# Nanobody design review: a halobacterial IclR family regulator

The target is an IclR family transcriptional regulator from Halobacteria.

Target sequence: MSRDEAENGDSRPRSPTIKSVETSLEIVDELQARDGARVSELAEAIGKSKGTIHKHLITLLKHDYVVKSGGEYRIGLRFLDIGGYALHQIEGRQYIEPKIRELADLTGETVQFSVEQRGRCVILGRKAGQKGVFSRARVGKRFYMHQVAGGKAILANLPDEHVREIVSRHGLPAATDATITNETVLFEELETVRERGYAFNIDESTRGLHAVGVPLMGPDGEIFGAFAVAGPSHRMRGEQFKDEIPNTVRSVVNELELNLAHS

Starting nanobody, numbered sequentially rather than by an antibody scheme: QLQLVESGGGLVQAGGSMRLSCAASGTISSYIMGWHRQAPGKQRELVARIVIDYTKYDDSVKGRFTISRDNTKNTVYLQMNSLKVEDTAVYYCAAAPFFTSLTEGNVAYWGQGTQVTVSS

In silico complex, binder last:
Amino acid sequence: MSRDEAENGDSRPRSPTIKSVETSLEIVDELQARDGARVSELAEAIGKSKGTIHKHLITLLKHDYVVKSGGEYRIGLRFLDIGGYALHQIEGRQYIEPKIRELADLTGETVQFSVEQRGRCVILGRKAGQKGVFSRARVGKRFYMHQVAGGKAILANLPDEHVREIVSRHGLPAATDATITNETVLFEELETVRERGYAFNIDESTRGLHAVGVPLMGPDGEIFGAFAVAGPSHRMRGEQFKDEIPNTVRSVVNELELNLAHS
Amino acid sequence: QLQLVESGGGLVQAGGSMRLSCAASGTISSYIMGWHRQAPGKQRELVARIVIDYTKYDDSVKGRFTISRDNTKNTVYLQMNSLKVEDTAVYYCAAAPFFTSLTEGNVAYWGQGTQVTVSS
């Protein structure tokens, strides 16, 4: 079959998967990324025949995972039922939401709270402040950990072996020319983050976007997740960005940490 | 890491009351704490859980059981009132990480269980 991995002699273990399920999941991903697509567009993007793509779409349509309008397929609302169920199962969010609102009010910028799951930084809550930019981020959106301030704040507080496993699983893909793409450089950055107590994202996920990420620590010193405050680089600069916003976020997070310890 | 030890189980007559305790070897304030039970021949089921100060109960025990915690003693309690024969089970203390759930697959630490037997 494939010779490149088999001929290494010590190739990674092969994980048996079901190819047709992989194709369906790729189609779902493409429909989300493109905000809808036609059969021919999906066939080209995925590298499968139109007939194959169409069979998958018929299956997804039959089960309400996609909808069709004017020859175009789009993500269906059945995914919202599944996502709502998943979000409802996460305990502890009720303590986070007031702090997201408070930080958005105090900074005027967009505030997010995220956790690590399977090496990805996943948004569990967000709110835009008065100055907040229109954001395509949403609850459930997943980021590479090294590209975002909240992700780096979490990584800095994970055991080194866990960080290495995350890097092995996902790599360090570039989003911009400022993204950290080297593991040694990443660990140096995380040491700085650990010493400082918060992380910066300076054009690392999106050019022109700056953010501050502050870890939320449990009473035993374990990492729970991170708050991030993000805005455009022309506002997120100087003393505002380097001192005022981090101090504001740290103050609110420290209060939450004390409340969690005393409950 | 965290060890959980249940106590307080035993034999009780239907309509009676019993209080289970779960002593932890360390700090519990950062965990979702709760109780599962397993009756003979049945699957383990979540009975009650507490997240900081929020509690939730299985419908079969709602209004009869009360979960509480004392973080200064690292102890979780299950007060069981108006006991029924169908409450007979091994009761397990459980702990899961914050921002997960106390479903069986997310439990990080289990106790060894304490038997509760309700006789008619």
């Amino acid at each position: 079959m494939s010779r490149d991995e088999a001929e290494n002699g010590d190739s990674r273990p092969r994980s048996p998967t079901i190819k047709s399920v992989e194709t369906s999941l790729e189609i779902v991903d493409e429909l989300q990324a493109r905000d809808g697509a036609r059969v021919s567009e999906l066939a080209e993007a995925i590298g499968k025949s139109k007939g194959t793509i169409h069979k998958h779409l018929i299956t997804l349509l039959k089960h309400d995972y996609v909808v069709k309008s004017g020859g175009e397929y789009r993500i269906g609302l059945r995914f919202l039922d599944i996502g709502g169920y998943a979000l409802h199962q996460i305990e502890g969010r009720q303590y986070i939401e007031p702090k997201i609102r408070e930080l958005a009010d105090l900074t005027g910028e967009t505030v997010q709270f995220s956790v690590e799951q399977r090496g990805r930084c996943v948004i569990l809550g967000r709110k835009a402040g008065q100055k907040g930019v229109f954001s395509r981020a949403r609850v459930g959106k997943r980021f590479y950990m090294h590209q975002v301030a909240g992700g780096k704040a979490i990584l800095a507080n994970l055991p080194d072996e866990h960080v290495r496993e995350i890097v092995s699983r996902h790599g360090l893909p570039a989003a911009t020319d400022a993204t950290i793409t080297n593991e040694t450089v990443l660990f140096e950055e995380l040491e700085t983050v650990r010493e400082r107590g918060y992380a910066f994202n300076i054009d690392e996920s999106t050019r022109g976007l700056h953010a501050v990420g502050v870890p939320l620590m449990g009473p035993d010193g374990e990492i729970f997740g991170a708050f991030a405050v993000a805005g455009p680089s022309h506002r997120m600069r100087g003393e505002q960005f380097k001192d005022e916003i981090p101090n504001t976020v740290r103050s609110v997070v420290n209060e939450l940490e004390l409340n969690l310890a005393h409950s | 890491q965290l060890q959980l030890v249940e106590s307080g189980g035993g034999l009780v007559q239907a309509g009676g009351s019993m209080r289970l305790s779960c002593a932890a070897s360390g700090t519990i304030s950062s965990y979702i704490m709760g109780w599962h039970r397993q009756a003979p021949g049945k699957q383990r089921e979540l009975v009650a859980r507490i997240v900081i100060d929020y509690t939730k109960y299985d419908d079969s025990v709602k209004g009869r059981f009360t979960i509480s915690r004392d973080n200064t003693k690292n102890t979780v309690y299950l007060q069981m009132n108006s006991l029924k024969v169908e409450d007979t089970a091994v009761y397990y203390c459980a702990a899961a990480p914050f921002f997960t759930s106390l479903t069986e697959g997310n439990v990080a630490y289990w106790g060894q269980g304490t038997q509760v037997t309700v006789s008619s």

All structures and binding effects described here are computed predictions, not measurements.

## R49K and V51W

Both mutations fall in the nanobody's CDR2. R49 forms a salt bridge with target E91, while V51 rests against that glutamate and makes a backbone hydrogen bond to target Y95. The pair is predicted to impair binding and is dropped. No reliable binding pose emerges. Tryptophan may be too bulky here, but its effect cannot be separated from the lysine's.

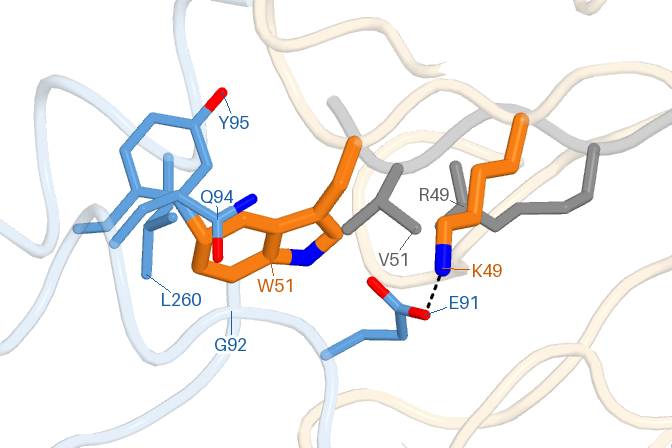
R49K and V51W near target E91, Q94 and Y95, with old side chains in gray, new ones in orange and target residues in blue. Dashes in these pictures mark polar contacts in a single prediction; the text goes by what most predictions agree on, which may be fewer bonds.

## R49F

This mutant replaces the CDR2 arginine that pairs with target E91 with an uncharged aromatic ring. Predicted binding is essentially unchanged, and the parent sequence keeps R49. Phenylalanine cannot form the salt bridge, so that link may be dispensable, although the mutant's placement is too uncertain to explain the result.

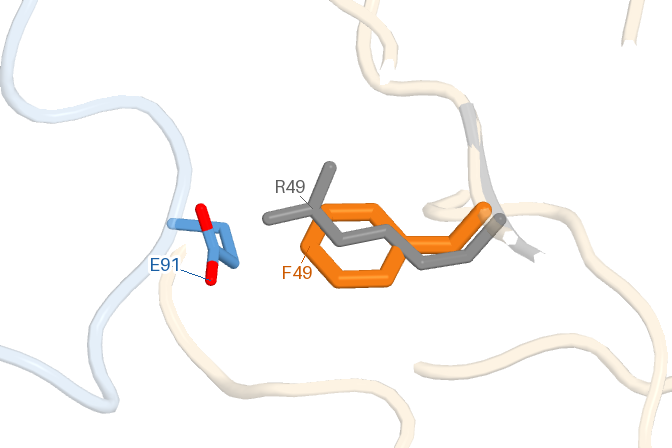
R49F beside target E91.

## Y54T and T100Y

In CDR2, Y54 lies against target Q94 and Y95; in CDR3, T100 shares a backbone-to-backbone hydrogen bond with target E91. Changing both is predicted to impair binding, so the parent sequence stands. The new contacts cannot be assigned. Lost aromatic packing at position 54 or crowding at position 100 could be responsible.

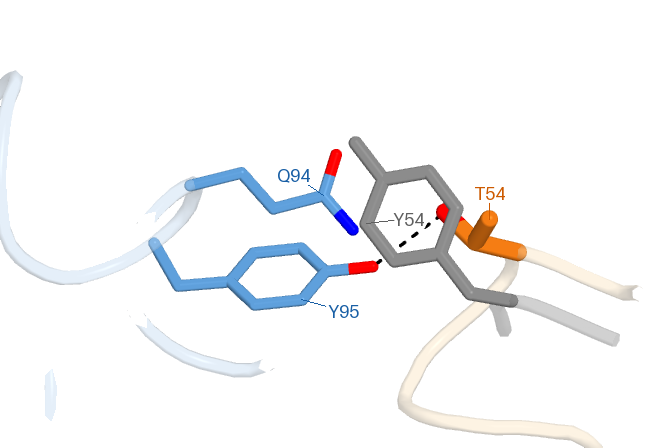
Y54T with target Q94 and Y95.

## T27K and T100S

T27 in CDR1 touches target D220, and T100 in CDR3 bonds through its backbone to that of target E91. Together these mutations are predicted to improve binding greatly, and the mutant becomes the parent sequence.

K27 and S100 keep those same contacts. Elsewhere, binder S29 and S30 gain hydrogen bonds to target D220, while framework N71 loses its bond to the backbone of target S263. Lysine may suit the acidic target loop carrying D220 and E222, and the smaller serine may let CDR3 settle more easily. Neither mutation can be credited alone.

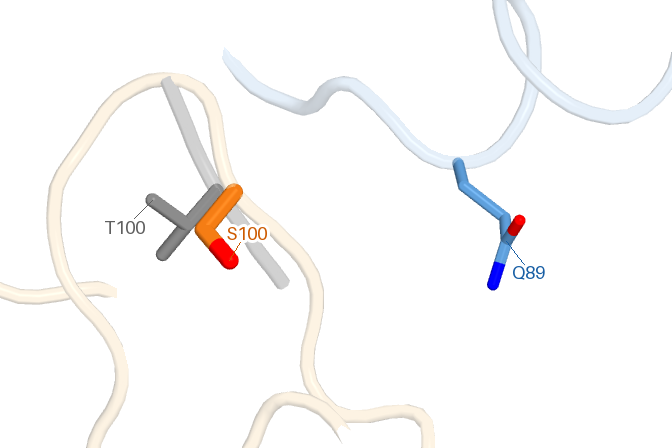
T100S near target Q89.

## P97R and F98N

Within CDR3, P97 has no consistent contact with the target, whereas F98 sits against target G92 and F224. The double mutant is predicted to impair binding severely and is discarded. It yields no dependable model of the complex. Asparagine would give up a broad hydrophobic surface, and removing proline could loosen the loop; either might account for the loss.

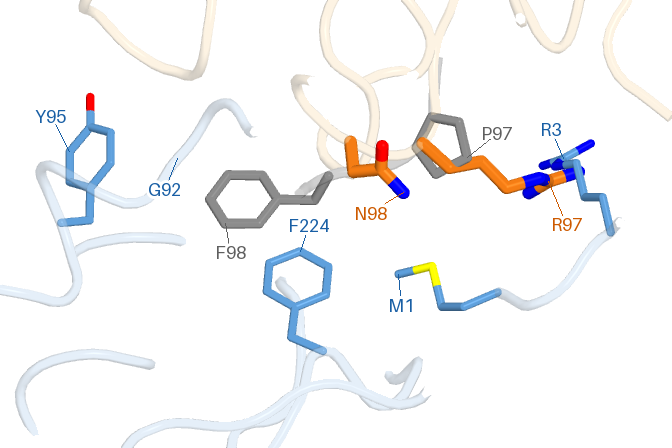
P97R and F98N laid onto the parent's pose, with target G92, Y95 and F224.

## S100V

The parent's S100, in CDR3, makes the main-chain hydrogen bond to target E91. Valine here is predicted to impair binding sharply, so serine stays. With no trustworthy pose, the reason is an inference: a branched, nonpolar side chain may crowd the loop or disfavor its backbone shape. A preference for a small polar residue would also fit the earlier threonine and tyrosine results.

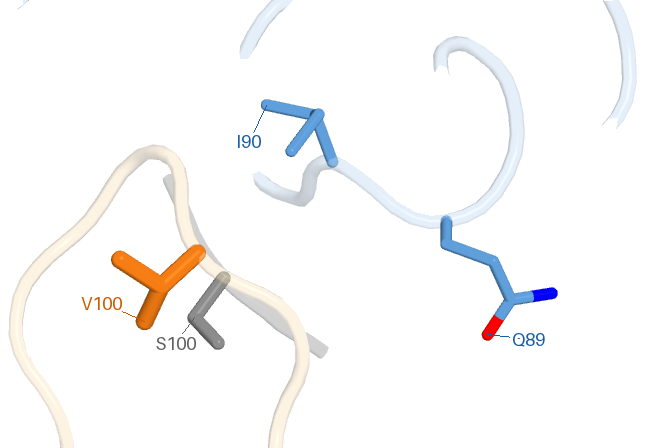
S100V next to target Q89 and I90.

## S29H

S29 in CDR1 hydrogen-bonds to target D220. Histidine in its place is predicted to improve binding and joins the parent sequence.

H29 holds target D220 through a backbone hydrogen bond, lies against target P219 and A261, and hydrogen-bonds to the backbone of target L260 and S263. Binder S30 also gains contact with target P219. The imidazole ring probably helps because it offers both a packing surface and polar atoms, with enough reach to span the target's D220 loop and its C-terminal end.

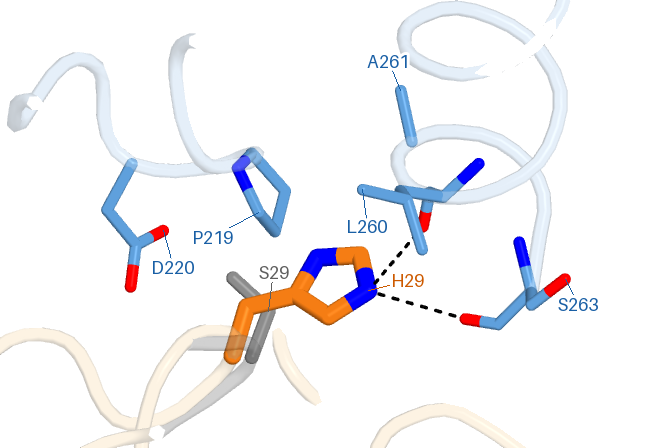
S29H among target P219, D220, L260, A261 and S263.

## H29T and I52G

H29 in CDR1 links the target's D220 loop and C-terminal end, while I52 in CDR2 presses against target Y95 and L260. Shrinking both is predicted to impair binding greatly, and neither mutation is kept.

T29 only grazes target P219, L260 and A261, and G52 has little contact with target Y95 and S263. Binder S30 loses its packing against target P219 and D220 and a backbone hydrogen bond to the latter. Framework R69 and N71 gain bonds to the backbone of target S263, but these apparently cannot make up for the thinner packing.

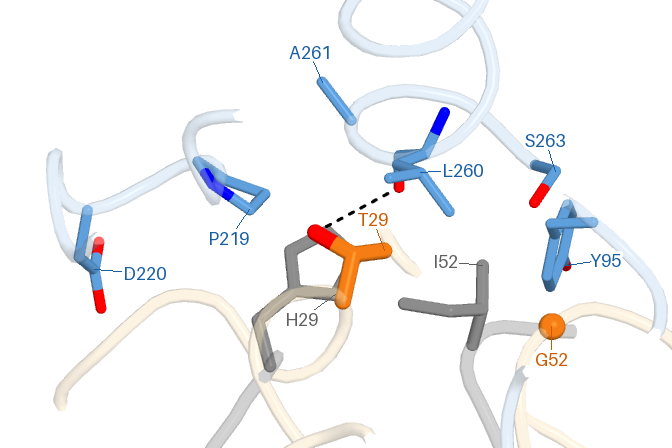
H29T and I52G with target Y95, P219, D220, L260, A261 and S263.

## V51S

V51 in CDR2 contacts target E91 and makes a backbone hydrogen bond to target Y95. The change to serine is predicted to impair binding strongly, leaving the parent sequence as it is. The mutant cannot be placed with confidence. Since serine could offer the same backbone bond, the likelier loss is valine's nonpolar bulk.

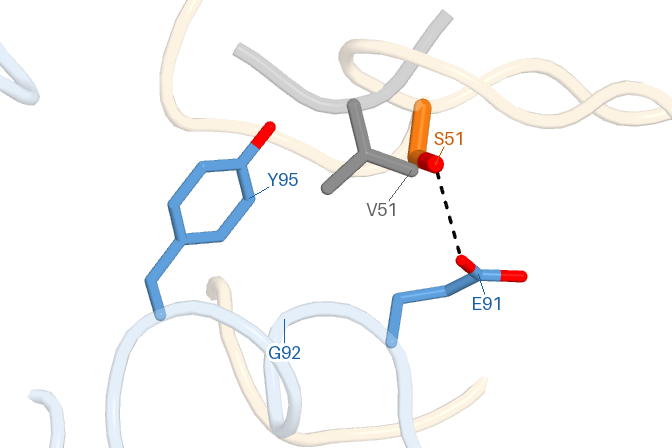
V51S beside target E91, G92 and Y95.

## I32E and S101I

I32 in CDR1 leans on target E91, and S101 in CDR3 touches target Q89. This combination is predicted to impair binding severely and is set aside. Its bound geometry is unresolved. A glutamate next to target E91 would be expected to repel it, and isoleucine may be too large for position 101, but the two effects are not separated.

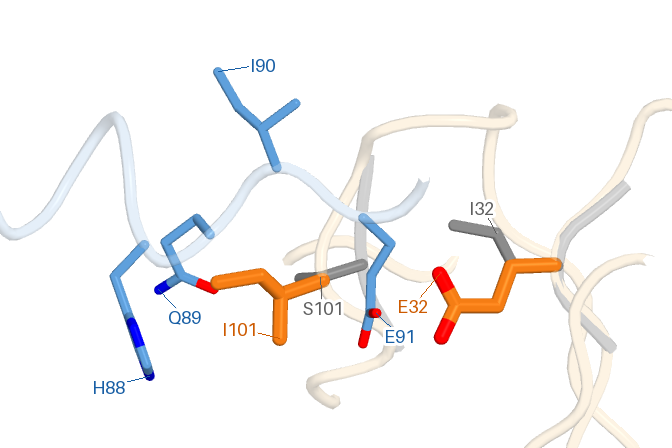
I32E and S101I laid onto the parent's pose, with target H88, Q89, I90 and E91.

## R49K and F98V

R49 in CDR2 lies along target E91 and forms a salt bridge with it, while F98 in CDR3 covers target G92 and F224. Mutating both is predicted to impair binding by a wide margin, so the parent sequence is retained. No convincing pose is found. Because R49F is roughly neutral in an earlier background, loss of the F98 ring is the more plausible cause, though lysine may contribute.

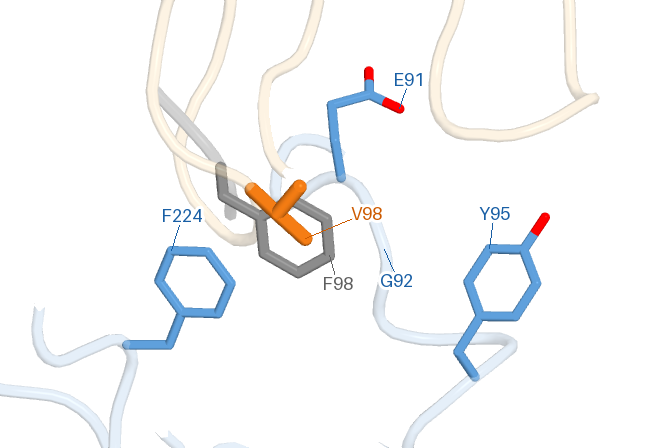
F98V near target E91, G92, Y95 and F224.

## S30H

S30 in CDR1 nestles against target P219, D220 and F224 and hydrogen-bonds to target D220 and E222. Substituting histidine is predicted to impair binding greatly, and serine remains. The model gives no dependable contacts, but a ring probably cannot fit where the short serine sits or reproduce its hydrogen bonds.

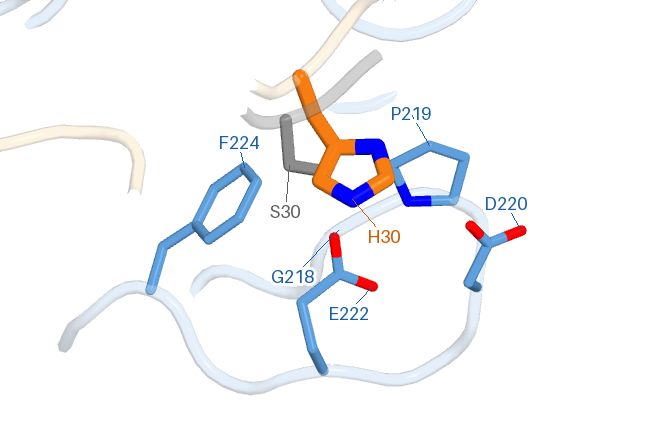
S30H with target G218, P219, D220, E222 and F224.

## S101F

S101 in CDR3 rests against target Q89. Phenylalanine at this position is predicted to impair binding sharply and is not adopted. How the mutant would sit on the target is unclear. Both this mutant and the one containing S101I introduce a larger hydrophobic residue, suggesting that the position has little room or needs a polar group.

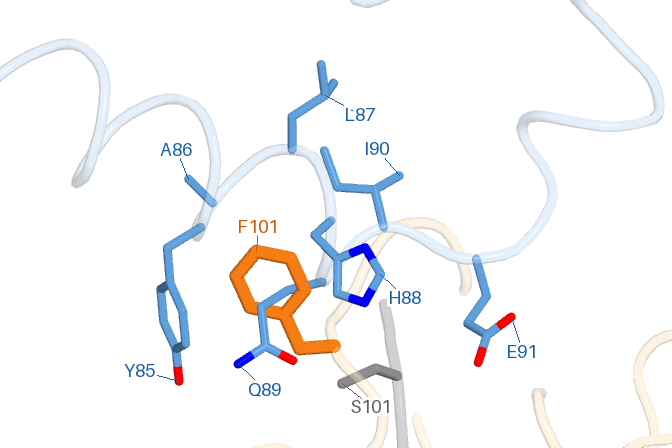
S101F laid onto the parent's pose, alongside target Y85 through E91.

## I52G

This mutant removes the CDR2 side chain that meets target Y95 and L260, with binder H29 left intact. On its own, I52G is predicted to impair binding severely, so isoleucine is kept. No settled pose results. Glycine likely leaves a hydrophobic gap and makes the loop more flexible. It could therefore explain the earlier result with H29T, leaving the effect of that threonine unknown.

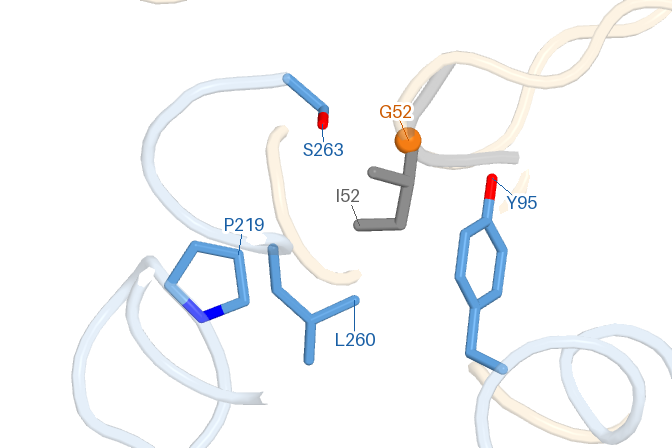
I52G laid onto the parent's pose, with target Y95, P219, L260 and S263.

## V51I and T103I

V51 in CDR2 touches target E91 and bonds through its backbone to target Y95; T103 in CDR3 hydrogen-bonds to target Q89. The two isoleucines are predicted to improve binding, and both enter the parent sequence.

I51 keeps valine's contacts and adds packing against target Y95, while I103 trades the hydrogen bond for packing against target Q89. Binder F98 gains contact with target Y95. New backbone-to-backbone bonds join binder F98 to target G92 and binder S101 to target Q89, while the one between binder F99 and target E91 is lost. A modest increase in nonpolar bulk may fill space better and reseat CDR3, but each mutation's share is unknown.

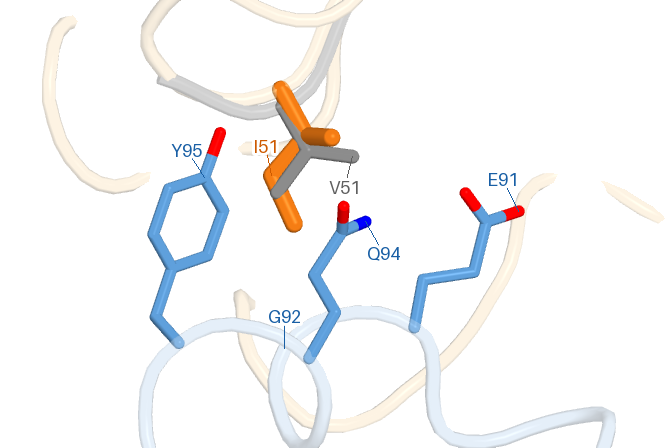
V51I beside target E91, G92, Q94 and Y95.

## S30H with I51 and I103 in place

In the updated parent sequence, S30 of CDR1 still contacts target P219, D220 and F224 and hydrogen-bonds to target D220 and E222. Histidine is again predicted to impair binding greatly and is rejected. The complex once more lacks a reliable pose, and the repeated result supports a need for a small hydrogen-bonding residue here.

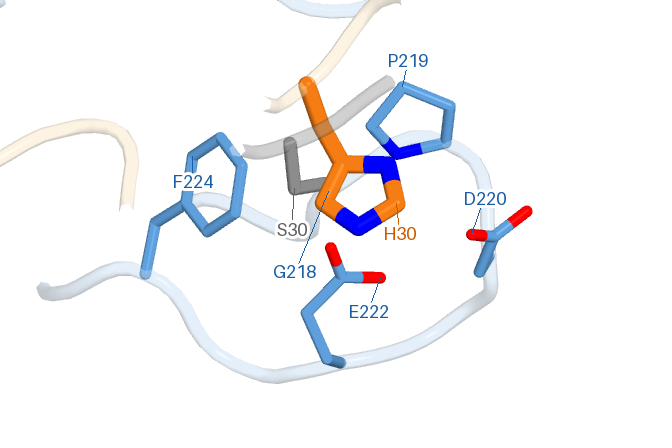
S30H among target G218, P219, D220, E222 and F224.

## The best design: T27K, S29H, V51I, T100S and T103I

Final sequence: QLQLVESGGGLVQAGGSMRLSCAASGKIHSYIMGWHRQAPGKQRELVARIIIDYTKYDDSVKGRFTISRDNTKNTVYLQMNSLKVEDTAVYYCAAAPFFSSLIEGNVAYWGQGTQVTVSS

Together, these mutations are predicted to improve binding greatly over the starting nanobody, and the interface is modelled with confidence.

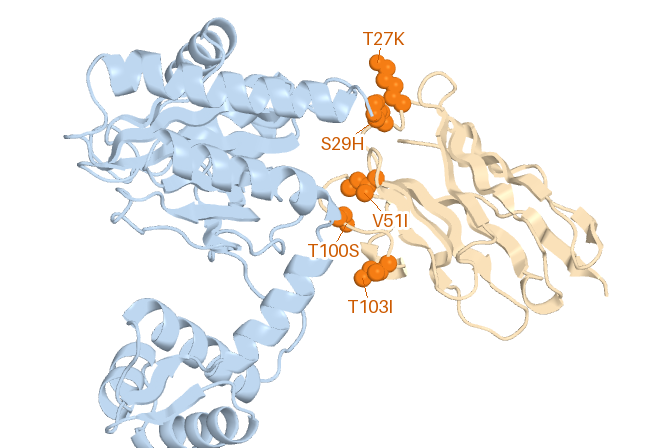
The whole final complex, with the target in pale blue, the binder in pale orange and side chains that differ from the start as orange spheres.

## What the predictions favor against this target

The predictions favor a hydrophobic center built from CDR3 and CDR2. Binder F98 lies against target G92, Y95 and F224. Binder F99 meets target I90, G92, I96, F113, V115, L124 and F224, though its importance rests on contacts alone because it is never mutated. Medium-sized aliphatic residues suit binder positions 51 and 52, beside target Y95, and isoleucine occupies both in the best design.

Small polar residues are favored where the binder hydrogen-bonds to the target's backbone. Serine at binder position 30 engages the acidic D220 loop, and serines at 100 and 101 pair through their backbones with target E91 and Q89. Histidine at binder position 29, which reaches the target's C-terminal end, is the only individually demonstrated gain in predicted binding. K27 beside target D220 and I103 beside target Q89 are worth retaining, although each arrives with a partner mutation. The salt bridge from binder R49 to target E91 appears less critical.

The predictions argue against stripping nonpolar bulk from binder positions 51 and 52, and against enlarging the serines at 30, 100 and 101. Less certainly, because the evidence comes from double mutants, they also discourage losing the aromatic rings at binder positions 54 and 98, placing tryptophan at 51, or putting a negative charge at 32 next to target E91.